# Mutating a minibinder against a Chloroflexota nucleotidyltransferase domain

The target is a polymerase beta nucleotidyltransferase domain-containing protein from Chloroflexota.

Target sequence: MSRRIDWQKTIPIWEGNQKIIVAWAFGSAQDGVVREGGDLDTAVFTTTPLTFNEQLTLLGKLQAALQFEDVDLVILNEANPILRFEAVSGKRLFCRDLSAMAGFVSLTAREYEDEMAQWQMALQKYH

Starting binder: MDYEEELSVLLELLEELIDNGEDKDVIKEVLSDFRNILRRFEEEPDSDVSPDFKEAYKKFIKIVN

The two are predicted to dock like this:
């Protein structure tokens, strides 16, 4: 059984936190449909890393707005390039600064390609 | 390698930057990354690079030059 959630309810949360430059929904529920036992995956690009308490506060607001408990929050500033690329390829929920977002997304694509090239080289050495 | 997904993400970004009248230096930086990824995709054996990406590059380079 699947459940429908409304990502638009998160917009005031992103907008109200000045550290958040961009927010995305990603993963299997990015279209607003979550399967039984599934999680809601969210990601943010921030001006500075969020403290543990800031992350907990943000997560609680998301859970309340979405009426959903199993919400994940990823801080992309320090995430590996594969996870970062998955997130920025998702559904953009909010953007405060288009130029800052552009630099981050472009860098992410570049780092993702470099990471995938390293994986390709490692696989070839095993064969 | 998912070159098509990378190029699609950057293509949408470039269109948005241009439509919003963002600084040419920002657009050039993203376009440089787009071009490098497009070139690597073209160099892959048996690649079937969509003409849409090549057409988009030609359009964007005119705008920033």

All structures and binding outcomes here are computed predictions, with no measured affinities behind them.

## Round 1: E16->Q

Binder E16, in helix 1, forms a salt bridge with target R92 and rests against L98. With glutamine there, computed binding goes down sharply, and the starting design remains the incumbent. The variant has no reliable pose. Glutamine keeps the length and drops the charge, but without dependable contacts the cause stays uncertain.

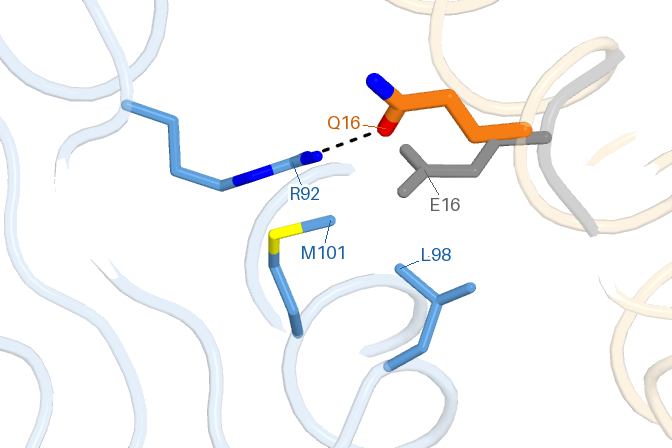
E16->Q near target R92, L98 and M101, with the old side chain gray, the new one orange and target residues blue. These views use one predicted model apiece and draw its polar contacts as dashes; the discussion ignores those that don't recur across predictions.

## Round 2: D2->P

Binder D2, at the start of helix 1, only grazes target Y112. The proline variant is predicted to bind more tightly and becomes the incumbent. P2 makes no lasting contact, and binder M1 loses its contact with target A117, so the interface does not explain the gain. Proline often suits a helix's first turn and may steady this end.

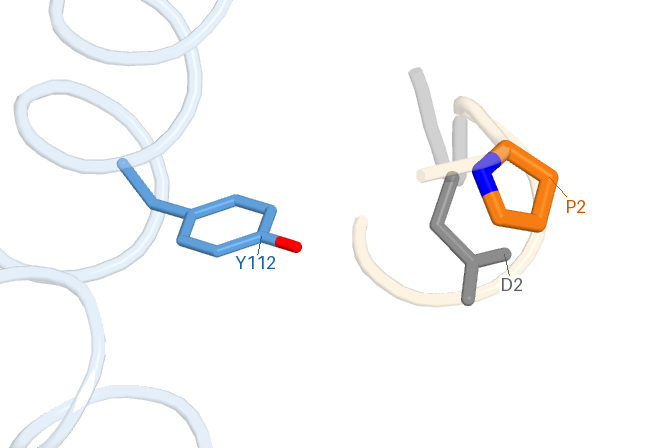
D2->P beside target Y112.

## Round 3: V30->A and I37->M

Both binder positions lie in helix 2: V30 brushes target A102 and S106, while I37 sits against A109 and E113. Computed binding falls steeply, and the pair is dropped. No trustworthy pose emerges. A smaller side chain at 30 or a more flexible one at 37 could disturb packing, but their effects cannot be separated.

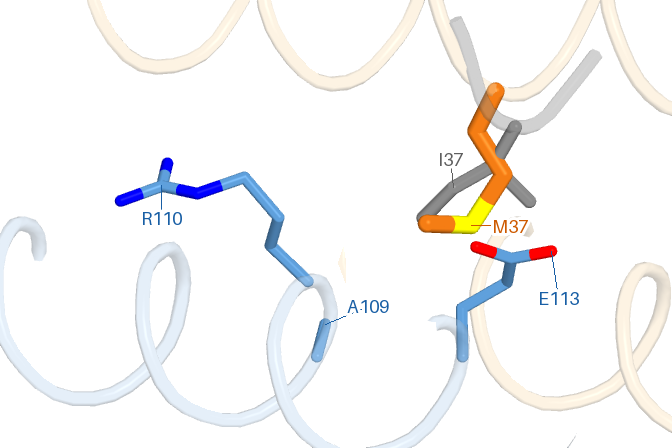
I37->M near target A109, R110 and E113.

## Round 4: D33->L

Binder D33, in helix 2, hydrogen-bonds to target S106 and lies against R110, forming a salt bridge with it. The leucine variant is predicted to bind far more weakly and is discarded. L33 merely skims S106, and binder L10, E22 and V26 lose contacts too. Leucine can make neither polar interaction, which probably loosens the seating of the whole binder.

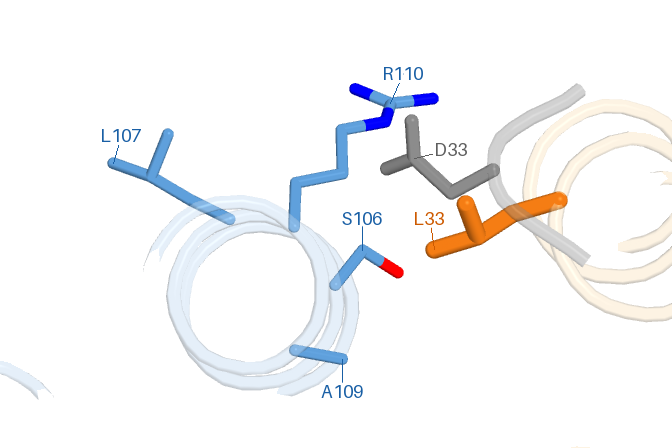
D33->L near target S106, A109 and R110.

## Round 5: M1->S

The binder's first residue has no persistent target contact in the incumbent. Serine takes computed binding down, so methionine stays. S1 is equally detached, leaving the contacts silent on the reason.

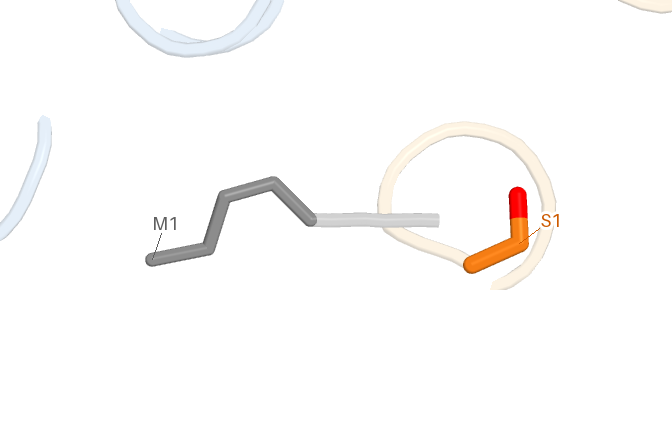
M1->S, with the old binder overlaid on the new pose and no target residue close enough to draw.

## Round 6: L17->M and V30->A

Binder L17, in helix 1, nestles against target L98 and A102, and V30 lightly meets A102 and S106. Predicted binding is much weaker, and the incumbent stands. The model finds no dependable arrangement for the complex. V30->A is shared with round 3, which makes it a suspect, but it has not been tested alone.

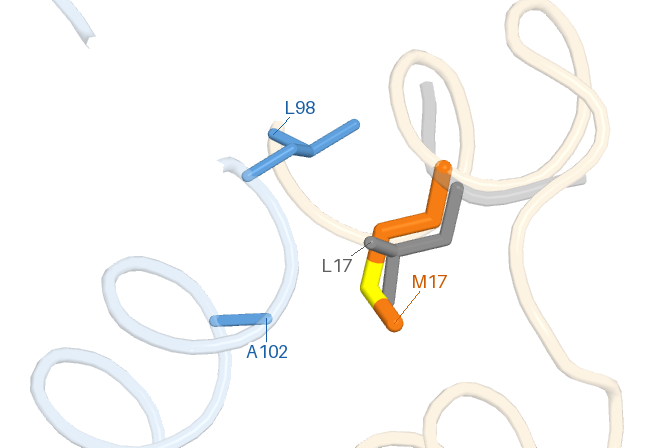
L17->M beside target L98 and A102.

## Round 7: D33->N

This mutation returns to binder D33, the partner of target S106 and R110. Computed binding goes down, and aspartate is retained. N33 keeps the hydrogen bond to S106 but loses R110. Since this near match in shape costs less than leucine did, both the hydrogen bond and the negative charge appear to contribute.

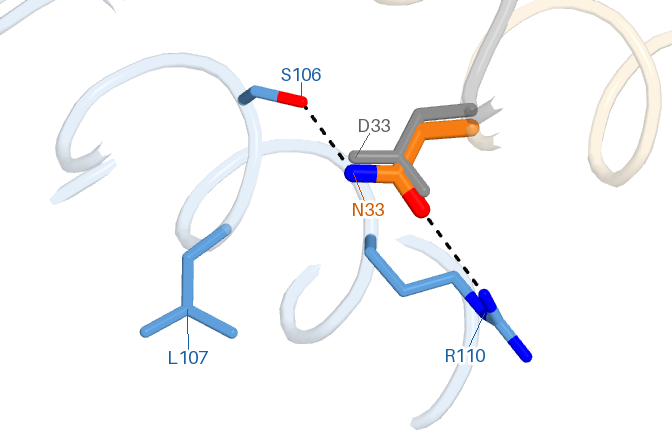
D33->N near target S106 and R110.

## Round 8: L10->D

Binder L10, in the middle of helix 1, presses against target S106 and A109. The aspartate variant is predicted to bind much more weakly and is set aside. Its placement on the target is unreliable. A short, charged side chain is probably a poor substitute where leucine supplies nonpolar bulk against small target residues.

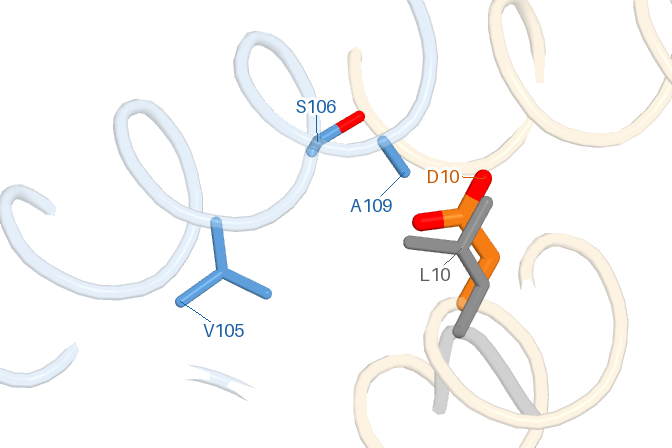
L10->D near target V105, S106 and A109.

## Round 9: E29->R

Binder E29, in helix 2, has only a glancing contact with target S106. Reversing its charge leaves computed binding about level, and the incumbent is unchanged. R29 touches S106 just as faintly. Binder D33 lies less closely against R110 but keeps the salt bridge. Position 29 seems too peripheral for its charge to matter much.

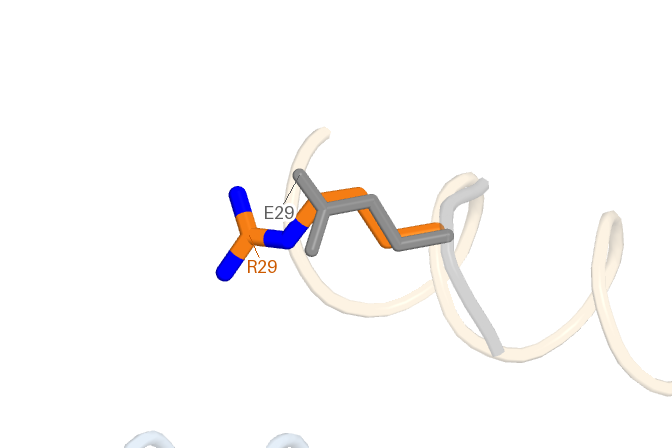
E29->R, with no target residue near enough to show.

## Round 10: L13->E

Binder L13, in helix 1, fits against target M101, A102 and V105. Glutamate brings a large drop in computed binding and is not kept. No convincing pose results. This patch is nonpolar, so a carboxylate would likely have to shed water without gaining a compensating partner.

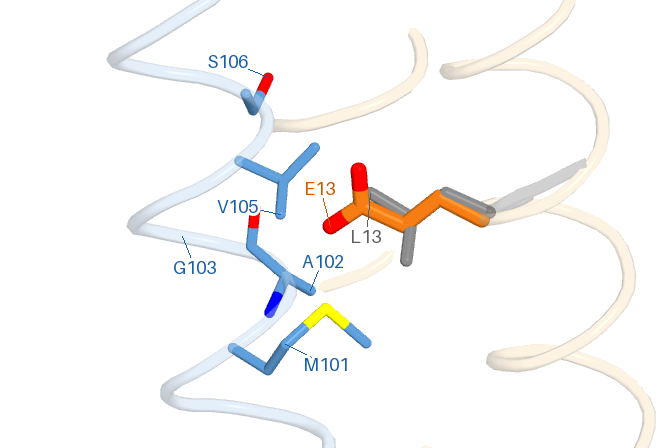
L13->E, with the variant overlaid on the earlier pose near target M101, A102 and V105.

## Round 11: N20->M

Binder N20, at the end of helix 1, leans on target L98. Predicted binding hardly moves with methionine, so asparagine stays. M20 makes the same contact, suggesting that extra hydrophobicity adds little at this edge.

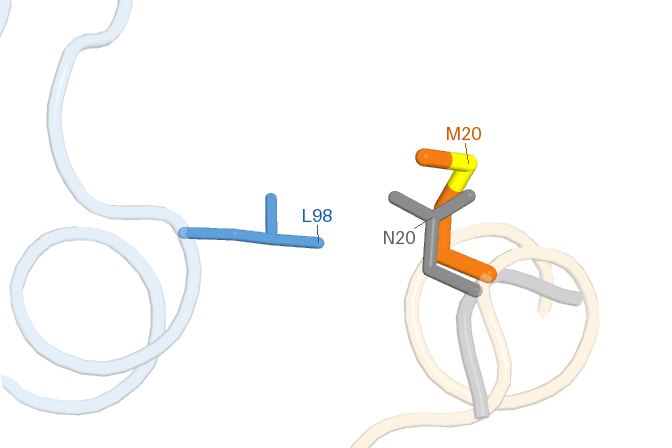
N20->M beside target L98.

## Round 12: E6->A

Binder E6, in helix 1, touches target F85, Y112 and E113, placing its negative charge near that of E113. Computed binding goes up, and the alanine variant becomes the incumbent. A6 rests on target A109. Binder P2 now meets Y112 and binder E5 hydrogen-bonds to it, although binder Y3 loses its packing against E113. Removing the repulsion and some bulk probably lets this end of the helix settle better.

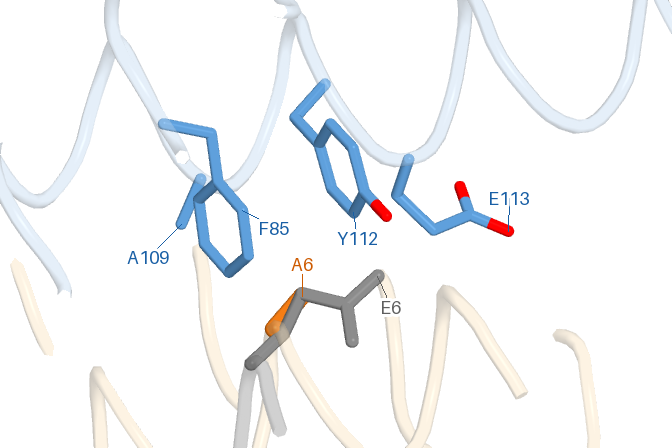
E6->A among target F85, A109, Y112 and E113.

## Round 13: L10->T

Binder L10 still lies against target S106 and A109. With threonine, the design is predicted to bind far more weakly, and leucine is kept. T10 scarcely reaches A109, and new contacts from binder Y3, L13 and D33 do not compensate. Charged aspartate and neutral threonine both fare badly, which points to a need for leucine's nonpolar reach.

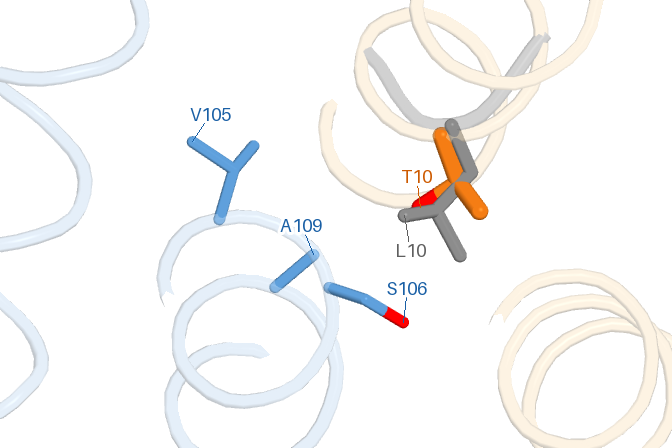
L10->T near target V105, S106 and A109.

## Round 14: Y3->H

Binder Y3, early in helix 1, now only brushes target E113. Histidine raises computed binding, giving a new incumbent. H3 sits against E113 and hydrogen-bonds to it, while binder R40 packs less closely there. The smaller ring seems to place a donor where the carboxylate can use it.

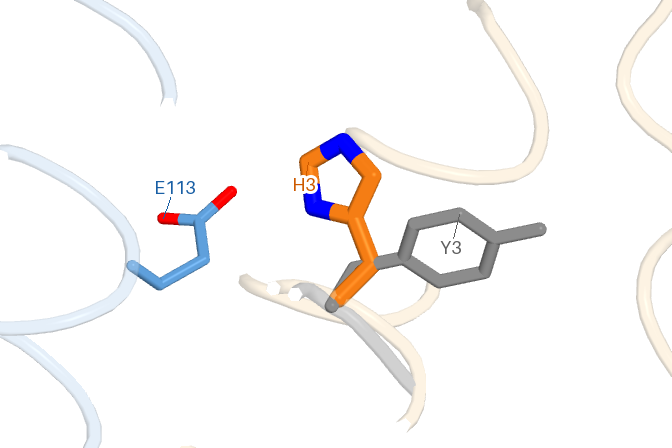
Y3->H beside target E113.

## Round 15: E16->T and I37->S

Binder E16 forms its salt bridge with target R92, and binder I37 lies against target E113. The double mutant is predicted to bind more tightly and takes over as the incumbent. T16 hydrogen-bonds to R92, and S37 to E113. Binder A6 gains contact with E113, while binder L13 loses target M101 and binder E22 loosens from L98 and S99.

A hydroxyl plausibly suits E113 better than isoleucine does, but neither mutation can take the credit alone. The salt bridge at 16 is evidently dispensable in this setting, so lost charge may not be the whole explanation for round 1.

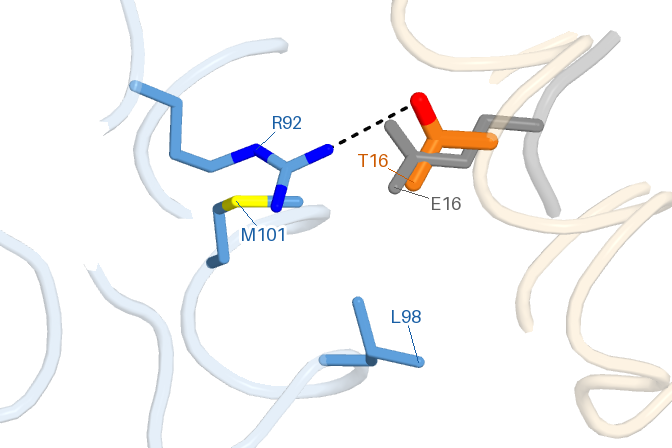
E16->T near target R92, L98 and M101.

## Round 16: D52->E

Binder D52, in helix 3, makes no sustained contact with the target. Computed binding is essentially unchanged, and the mutation is not adopted. E52 also stays clear of the target, as expected for a conservative swap away from the interface.

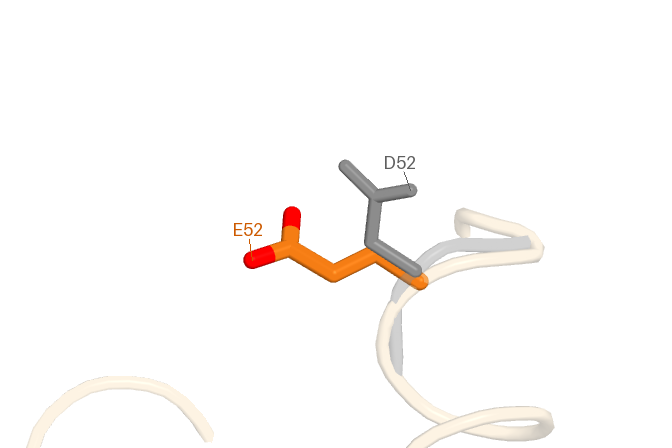
D52->E, with no target residue within drawing distance.

## Round 17: E22->Q

Binder E22, in the loop between helices 1 and 2, now just grazes target L98 and S99. The glutamine variant is predicted to bind about as well, so the incumbent holds. Q22 settles against L98, but this rim contact apparently adds little.

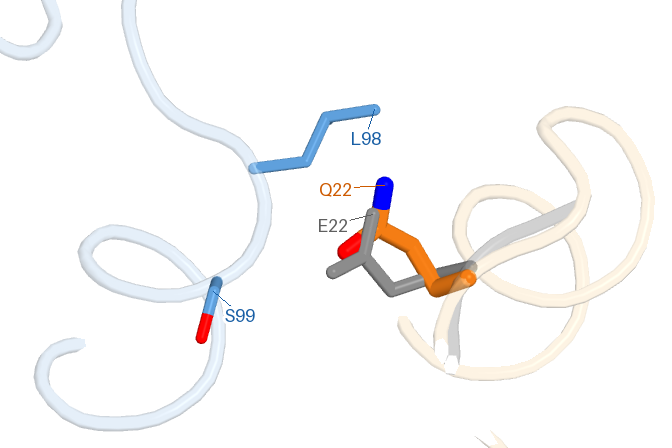
E22->Q near target L98 and S99.

## Round 18: E5->N

Binder E5, in helix 1, rests on target F85 and hydrogen-bonds to Y112. Computed binding holds steady, and E5 is retained. N5 preserves both interactions and also packs against Y112, suggesting that the charge is unnecessary here.

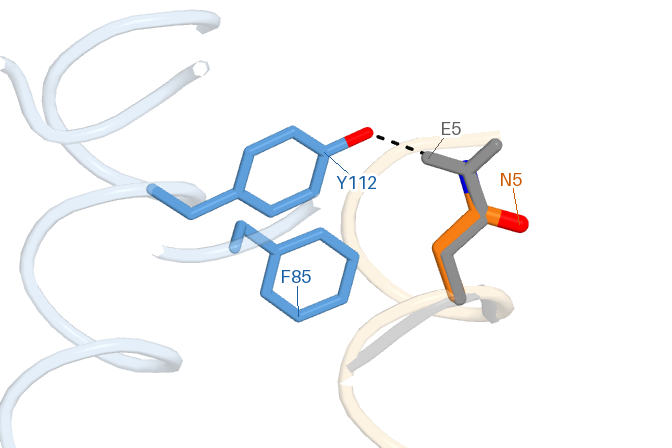
E5->N beside target F85 and Y112.

## What the target wants from a binder

The best design is the incumbent from round 15, carrying D2->P, Y3->H, E6->A, E16->T and I37->S. It has a confidently modelled interface and is predicted to bind much more tightly than the starting design.

Final binder: MPHEEALSVLLELLETLIDNGEDKDVIKEVLSDFRNSLRRFEEEPDSDVSPDFKEAYKKFIKIVN

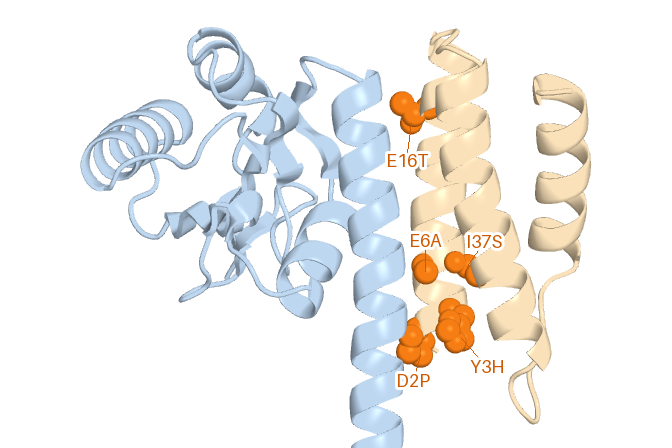
The final complex, with the target pale blue, the binder pale orange and side chains that differ from the start as orange spheres.

The predictions favor a nonpolar stripe on binder helix 1. L10 covers target S106 and A109, and L13 covers A102 and V105; both tolerate an acid poorly, and threonine is also inadequate at 10. Binder V9 and L17 extend the stripe toward target F85 and L98, though neither was mutated alone.

Around the stripe, the predictions favor matched polar partners. Binder 33 does best as aspartate, engaging target S106 and R110, and binder R40 pairs with target D114. Near target E113, they favor a small, neutral residue at binder 6 over an acid, and a hydrogen-bonding histidine at 3. Binder S37 against E113 and T16 against R92 are supported only as a pair, and proline is preferred to aspartate at 2.

The swaps tried at binder 5, 20, 22, 29 and 52 make little predicted difference. Besides charging or shrinking the central leucines and neutralizing D33, the changes to avoid are E16->Q, M1->S and both combinations containing V30->A.